The target is dTTP/UTP pyrophosphatase from Gammaproteobacteria.

Target sequence: MDFILASASPRRAELLCQLGLSFKIHAADIDETLNTHEKALDYVLRMARTKGQVVSEHYPPEAVVIAADTVVCLEQTIMGKPKNQSDSESMLTQLSSQTHNVHTALVVIYQNDLRHCICSSEVTFRALTPLEIERYWQTGEPIDKAGSYAIQGQAARFIQHLTGSYSGVMGLPLYELDQLLKPVLMAAENK

Starting binder: HFDENTPNFLLSPHSKSPAMEEIKKLVRAKDYEGLKEFLRENRDDEEVKMILRILKGVGIDVLNQ

Structure prediction before any mutation:
Amino acid sequence: MDFILASASPRRAELLCQLGLSFKIHAADIDETLNTHEKALDYVLRMARTKGQVVSEHYPPEAVVIAADTVVCLEQTIMGKPKNQSDSESMLTQLSSQTHNVHTALVVIYQNDLRHCICSSEVTFRALTPLEIERYWQTGEPIDKAGSYAIQGQAARFIQHLTGSYSGVMGLPLYELDQLLKPVLMAAENK
Amino acid sequence: HFDENTPNFLLSPHSKSPAMEEIKKLVRAKDYEGLKEFLRENRDDEEVKMILRILKGVGIDVLNQ
């Protein structure tokens, strides 16, 4: 089985390693623009599907393509990757003392069949001071992270409570991936 | 050996540590032997450990060559 991770995220690559799979990394650039009035769940699934479909075009149908996308939502507001320091500080100020949702869409493509799921979690931040938000940007960790933070990194000390999937918040929900891979692996064995 | 997509992964945003900046410099120069040597010499750095695990997952075992 040839596994392809359609993501440039080091966190997703590390998580995929935890399943004991050998894989290739092949991320494609796609347009990640949020459509007008697009709901968070529709957006995150569209991103994961698009990443998977674009990458799958470069491989034979027997390759297993794994794609994902993650959004951070405070109520109705989608928080993407910060554009700059000011944007990151605005996001973290809004998340301070709040419970927000993290949604990760997961897509598996095999034999031109696309399977998907969405893994949703709740994350509660304690109150954050402006100084610690500023210092967190200086670490570089918020760059390229939805909501300007990573749960496994230095922002772990901001997190008071998590309900849901730790690997889902990190960006690749391993339980859900294992479930999506079972029918793919069974189909490959019956050939 | 490195394929065309593995070096691009190493250029992706991570922390701004000196180790990551040197890794990106070596990747941009396509100096993959220098990159392997840097990774071996800095194997105790936490970010280098992460990179080595991911490379091993894609079939590149820097420490056993």

The structures described here and the effect of every swap come from computer predictions, not measurements.

## Round 1: E37K

What does reversing a charge in the binder's third helix do? With E37K, the design ranks about the same, so the starting sequence remains the incumbent. Neither version settles into a reliable position on the target, which leaves no contacts to compare.

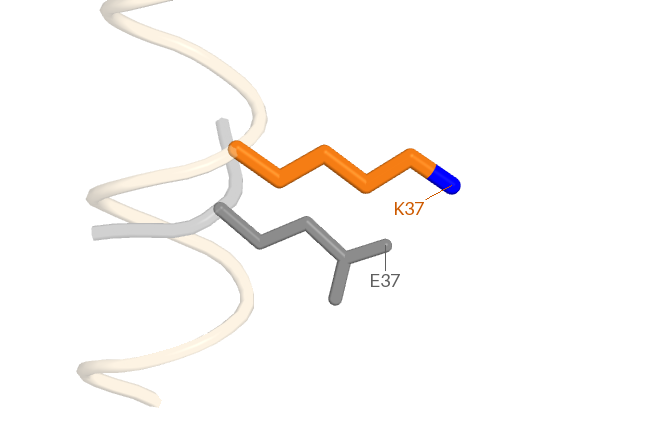
E37K has no target residue near enough to draw; close-ups show old side chains in gray, new ones in orange and target residues in blue. Throughout, dashed lines are the polar contacts of just the one model drawn; the text goes by what most predictions agree on, which may be fewer bonds.

## Round 2: H14S and K16R

What about changing two binder loop residues with H14S and K16R? Computed binding goes up, and both swaps enter the incumbent. The binder now has a credible pose, in which the small, polar S14 rests against the target's D144, while R16 forms no lasting contact. Serine may fit beside that acidic loop residue more easily than a histidine ring, but neither swap is tested alone, so the credit belongs to the pair.

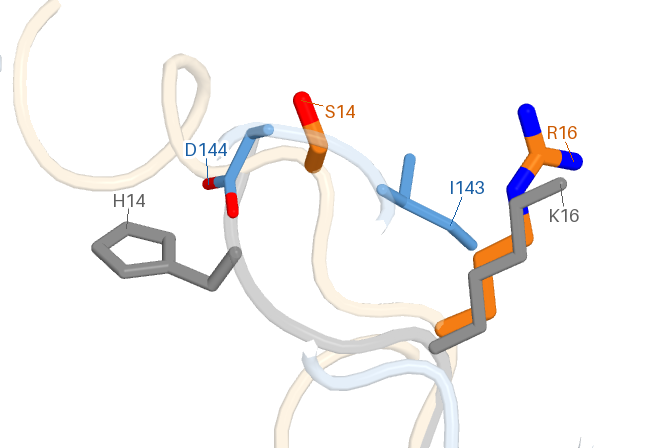
H14S and K16R near target I143 and D144, with the old binder laid onto the new pose.

## Round 3: I54M

Can methionine stand in for isoleucine in the binder's fourth helix? I54M ranks far lower and is dropped. I54 nestles against P10, A13 and E14 on a target helix, whereas the variant cannot be placed with any certainty. Both side chains are hydrophobic, so shape is the likely issue: isoleucine is compact and branched, and methionine is longer and more flexible.

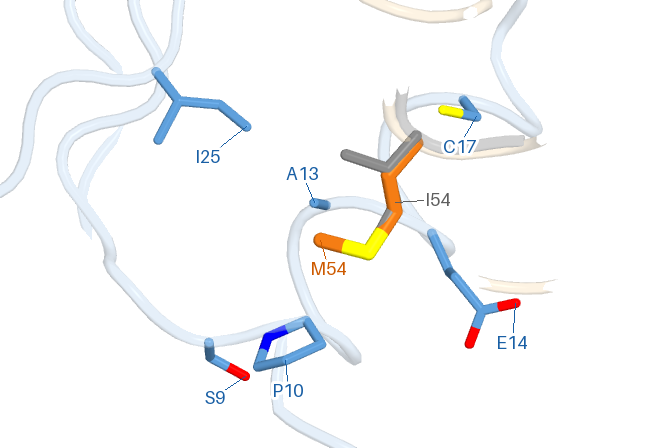
I54M near target P10, A13 and E14, with the variant laid onto the earlier design's pose.

## Round 4: F9G and S14G

What happens when F9G and S14G put glycine in the binder's first helix and the loop after it? The pair is predicted to diminish binding sharply, and the incumbent stays. F9 had laid its ring against the target's A8, P10 and I25, and S14 had touched D144. With both side chains gone, no dependable pose remains. Lost packing and a floppier backbone could each contribute, and this round cannot divide the blame between the swaps.

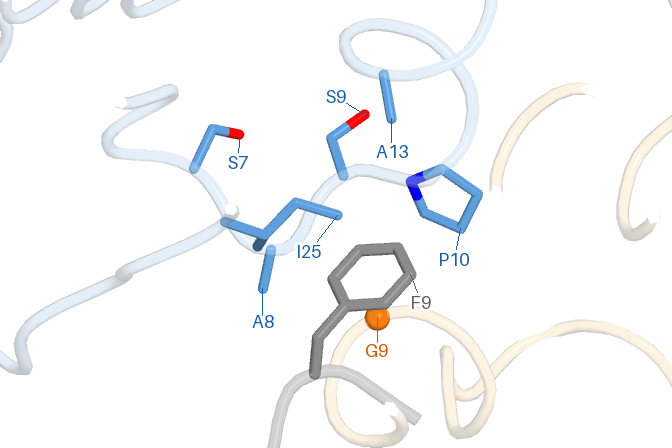
F9G beside target A8, S9, P10, A13 and I25.

## Round 5: P7V

Does it matter whether the binder's first helix carries proline or valine at position 7? P7V outperforms the incumbent in silico and is carried forward. Neither residue makes steady contact with the target, so the contacts don't explain the gain. Valine restores a backbone NH and lifts proline's constraint, which might help the helix present nearby F9.

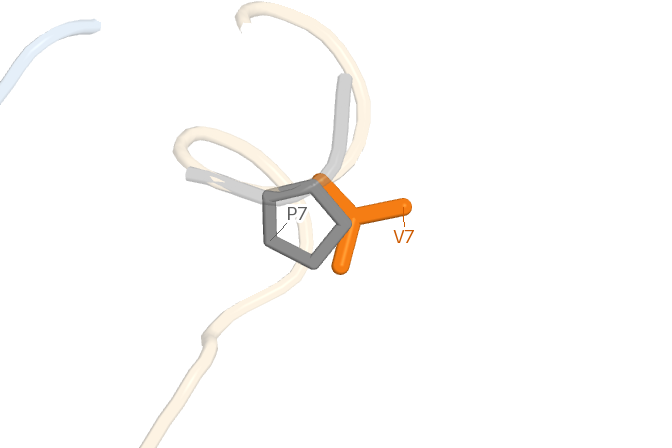
P7V, with no target residue close enough to be shown.

## Round 6: G57L

How does the binder's fourth helix respond to leucine in place of glycine? G57L sends computed binding steeply down and is discarded. G57 forms a backbone-to-backbone hydrogen bond with the target's F23, and the leucine variant has no convincing pose. Such a bond brings the main chains close together, an approach that is probably easiest with no side chain to accommodate.

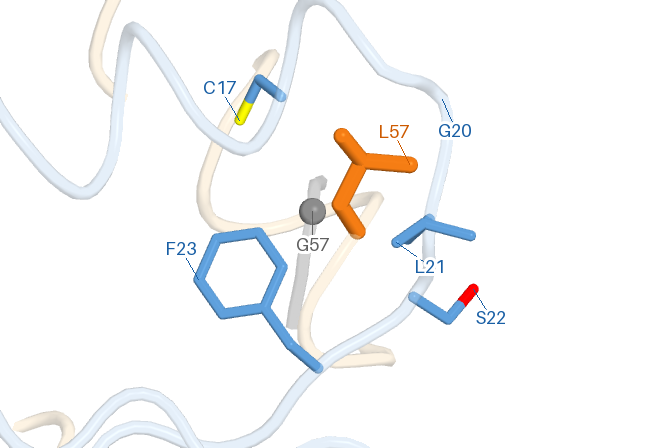
G57L next to target C17, L21, S22 and F23.

## Round 7: F9D

Could an acidic side chain serve at binder position 9? F9D is predicted to be very harmful, and F9 stays. The ring's contacts with target A8, P10 and I25 give way to an uncertain pose. Those residues are nonpolar and offer aspartate nothing in return for shedding its water. Together with round 4, this suggests that the patch needs a sizeable hydrophobic partner.

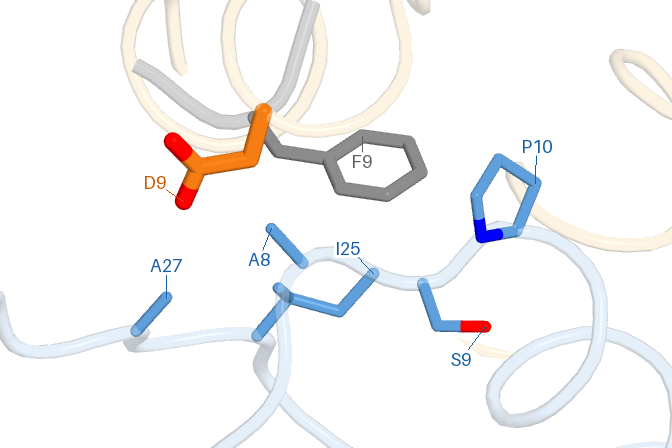
F9D facing target A8, P10 and I25.

## Round 8: R53N and G57K

What if R53N and G57K move a positive charge one turn along the binder's fourth helix? The design ranks lower, so neither swap is kept. R53's salt bridge to target E14 disappears, and the shorter, neutral N53 lies against C17. K57 retains the backbone hydrogen bond to F23 and also leans on C17 and F23. Elsewhere, binder F9 loses touch with target A8, and binder M50 and I54 both come away from target P10.

A side chain can therefore fit at position 57 in the model, though perhaps only by shifting the binder. The two swaps' effects cannot be separated here.

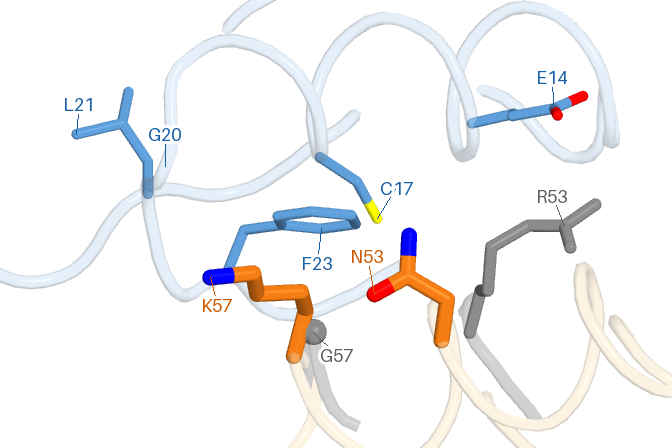
R53N and G57K near target E14, C17 and F23.

## Round 9: R43K

Does the choice of basic residue matter at binder loop position 43? R43K is predicted to be harmless, but it brings no clear gain and the incumbent holds. The positive charge is preserved, and neither side chain engages the target consistently, which fits the unchanged ranking.

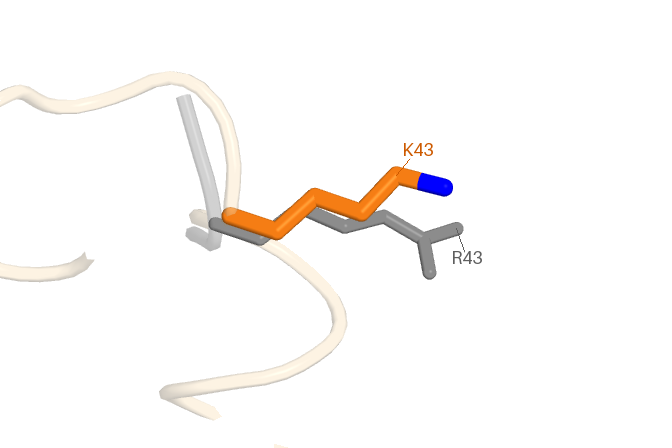
R43K, too far from the target for any of its residues to be drawn.

## Round 10: I54T

How does threonine, which is branched like isoleucine, fare at binder position 54? I54T underperforms badly in silico and is set aside. Where I54 sat against target P10, A13 and E14, the variant has no well-defined interface. Threonine is smaller and carries a polar hydroxyl. Taken with methionine's result, this implies that the site needs both isoleucine's shape and its hydrophobic bulk.

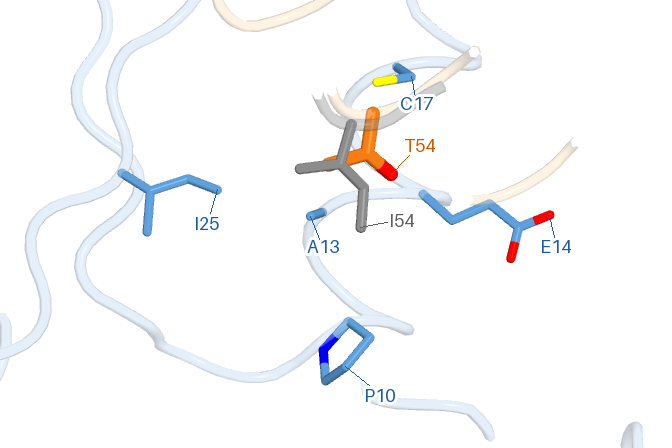
I54T beside target P10, A13 and E14.

## Round 11: S12V and G57D

What comes of pairing S12V in the binder's first helix with G57D in its fourth? Computed binding falls a long way, and both swaps are rejected. S12 had only grazed target A8, while G57 supplied the backbone hydrogen bond to F23. The variant has no trustworthy pose. Aspartate could be disturbing that close approach, as leucine seemed to, but a contribution from S12V cannot be excluded.

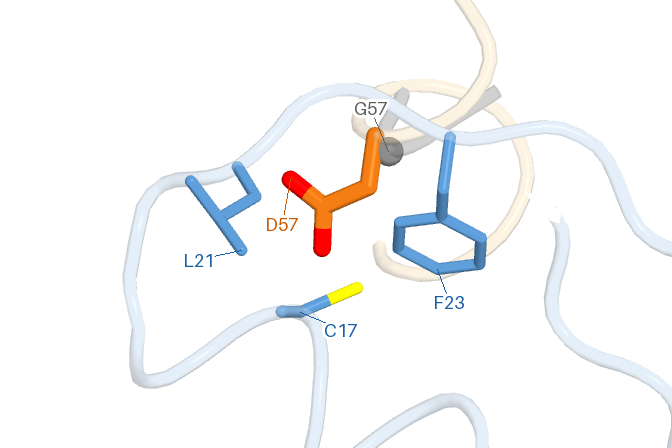
G57D near target C17, L21 and F23, with the variant laid onto the earlier design's pose.

## Round 12: P13F

What does an aromatic ring do at binder loop position 13? P13F is predicted to boost binding and joins the incumbent. Both the old proline and the new phenylalanine contact the target's P10, so the partner is unchanged. Aromatic rings often stack well against proline, and the broader face of F13 may cover P10 better. Freeing the loop's backbone could also play a part.

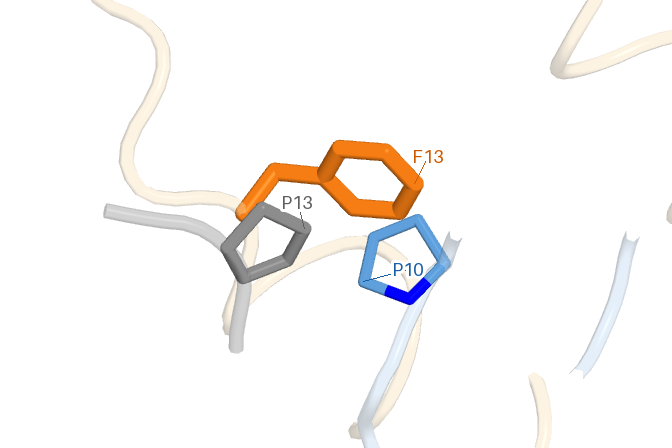
P13F alongside target P10.

## Round 13: I54M

How does I54M behave now that the binder carries V7 and F13? It again ranks far lower, and isoleucine is retained. In this incumbent, I54 presses against target A13 and E14, and methionine once more leaves the pose unresolved. The same result in two backgrounds strengthens the case that side-chain shape matters here.

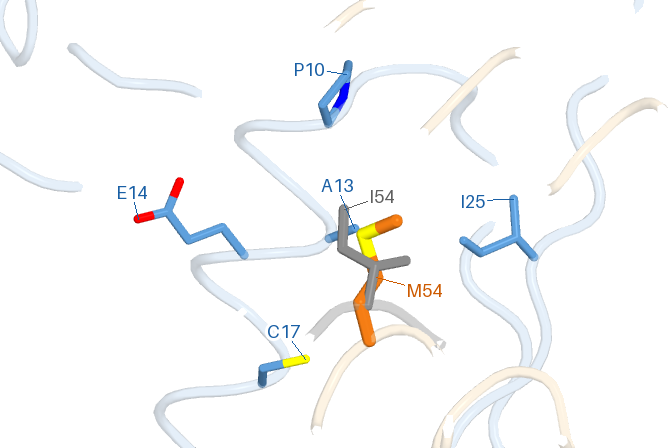
I54M with target A13, E14 and neighboring residues.

## Round 14: T6L

What follows from trading threonine for leucine in the binder's first helix? T6L ranks far higher and becomes part of the incumbent. T6 had no consistent target contact, and L6 only brushes I25, but its neighbors change too. Binder N5 leaves target I25 and forms a hydrogen bond with H26, while binder F9 adds a contact with target S9.

The light touch on I25 seems too little to explain so large a gain. Leucine favors helices more than threonine does, so it may help seat this whole segment against the target's strand.

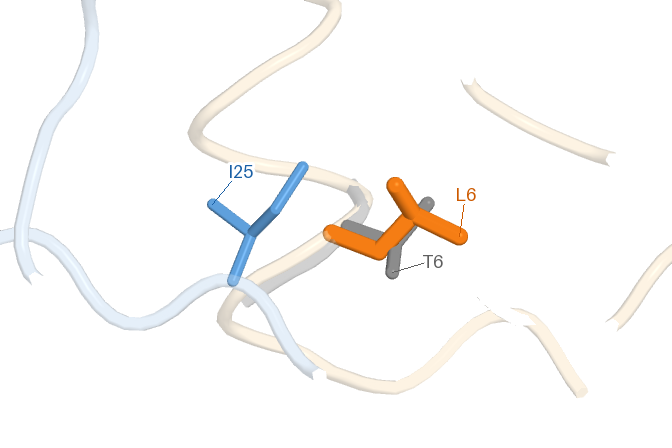
T6L near target I25.

## Round 15: R53Y

What is the effect of tyrosine at binder position 53? R53Y leaves computed binding about level, so the incumbent keeps its arginine. The salt bridge to target E14 is replaced by ring contacts with E14 and C17. That packing may compensate for the lost charge pair, and the salt bridge itself does not appear essential.

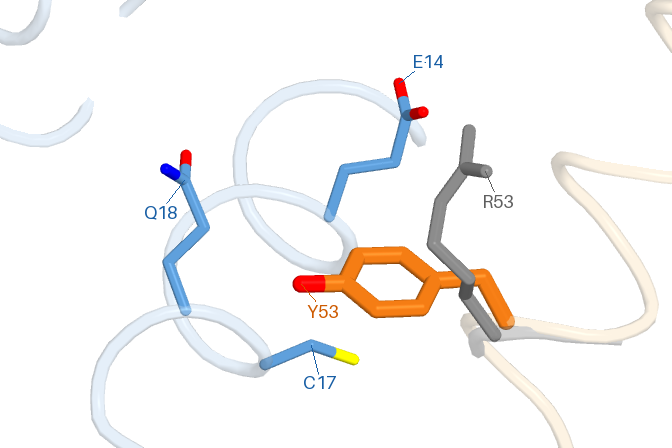
R53Y beside target E14, C17 and Q18.

## What this target wants

The best design overall is the round 14 incumbent, which carries T6L, P7V, P13F, H14S and K16R. It ranks far higher than the start, and its interface is predicted with confidence.

Final binder: HFDENLVNFLLSFSSRSPAMEEIKKLVRAKDYEGLKEFLRENRDDEEVKMILRILKGVGIDVLNQ

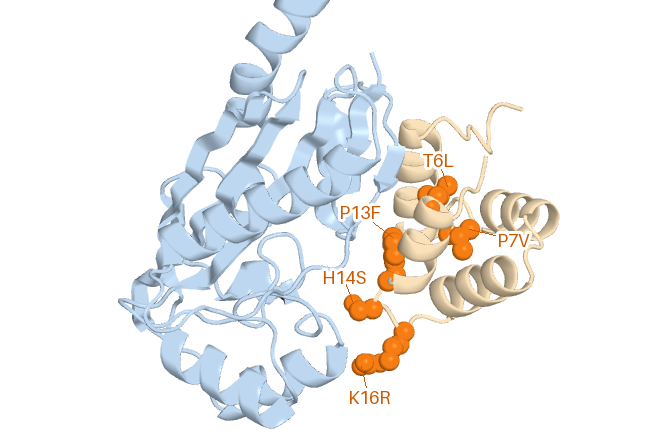
The final complex, with the target in pale blue, the binder in pale orange and side chains that differ from the start as orange spheres.

The predictions favor hydrophobic cover for the target patch around P10, A13 and I25. Binder F9 spans that patch and reaches A8 and S9, aromatic F13 meets P10, and I54 fits against P10, A13 and E14. Binder M50 on target E14 and V58 on F23 and I25 extend the packing, though neither was varied. In the first helix, leucine is preferred to threonine at position 6 and valine to proline at 7, possibly for indirect reasons.

Among the other contacts, the models favor glycine at binder position 57, with its backbone bonded to target F23. Position 53 accepts either arginine or tyrosine beside target E14. Binder N5 hydrogen-bonds to target H26 and S14 sits against D144, although neither residue was tested in isolation.

The predictions argue against stripping away the ring at binder position 9 or putting a charge there, and against methionine or threonine at 54. Adding a side chain at 57 also looks risky, since every variant with one ranks lower. Swaps at 37 and 43, away from the interface, make little predicted difference.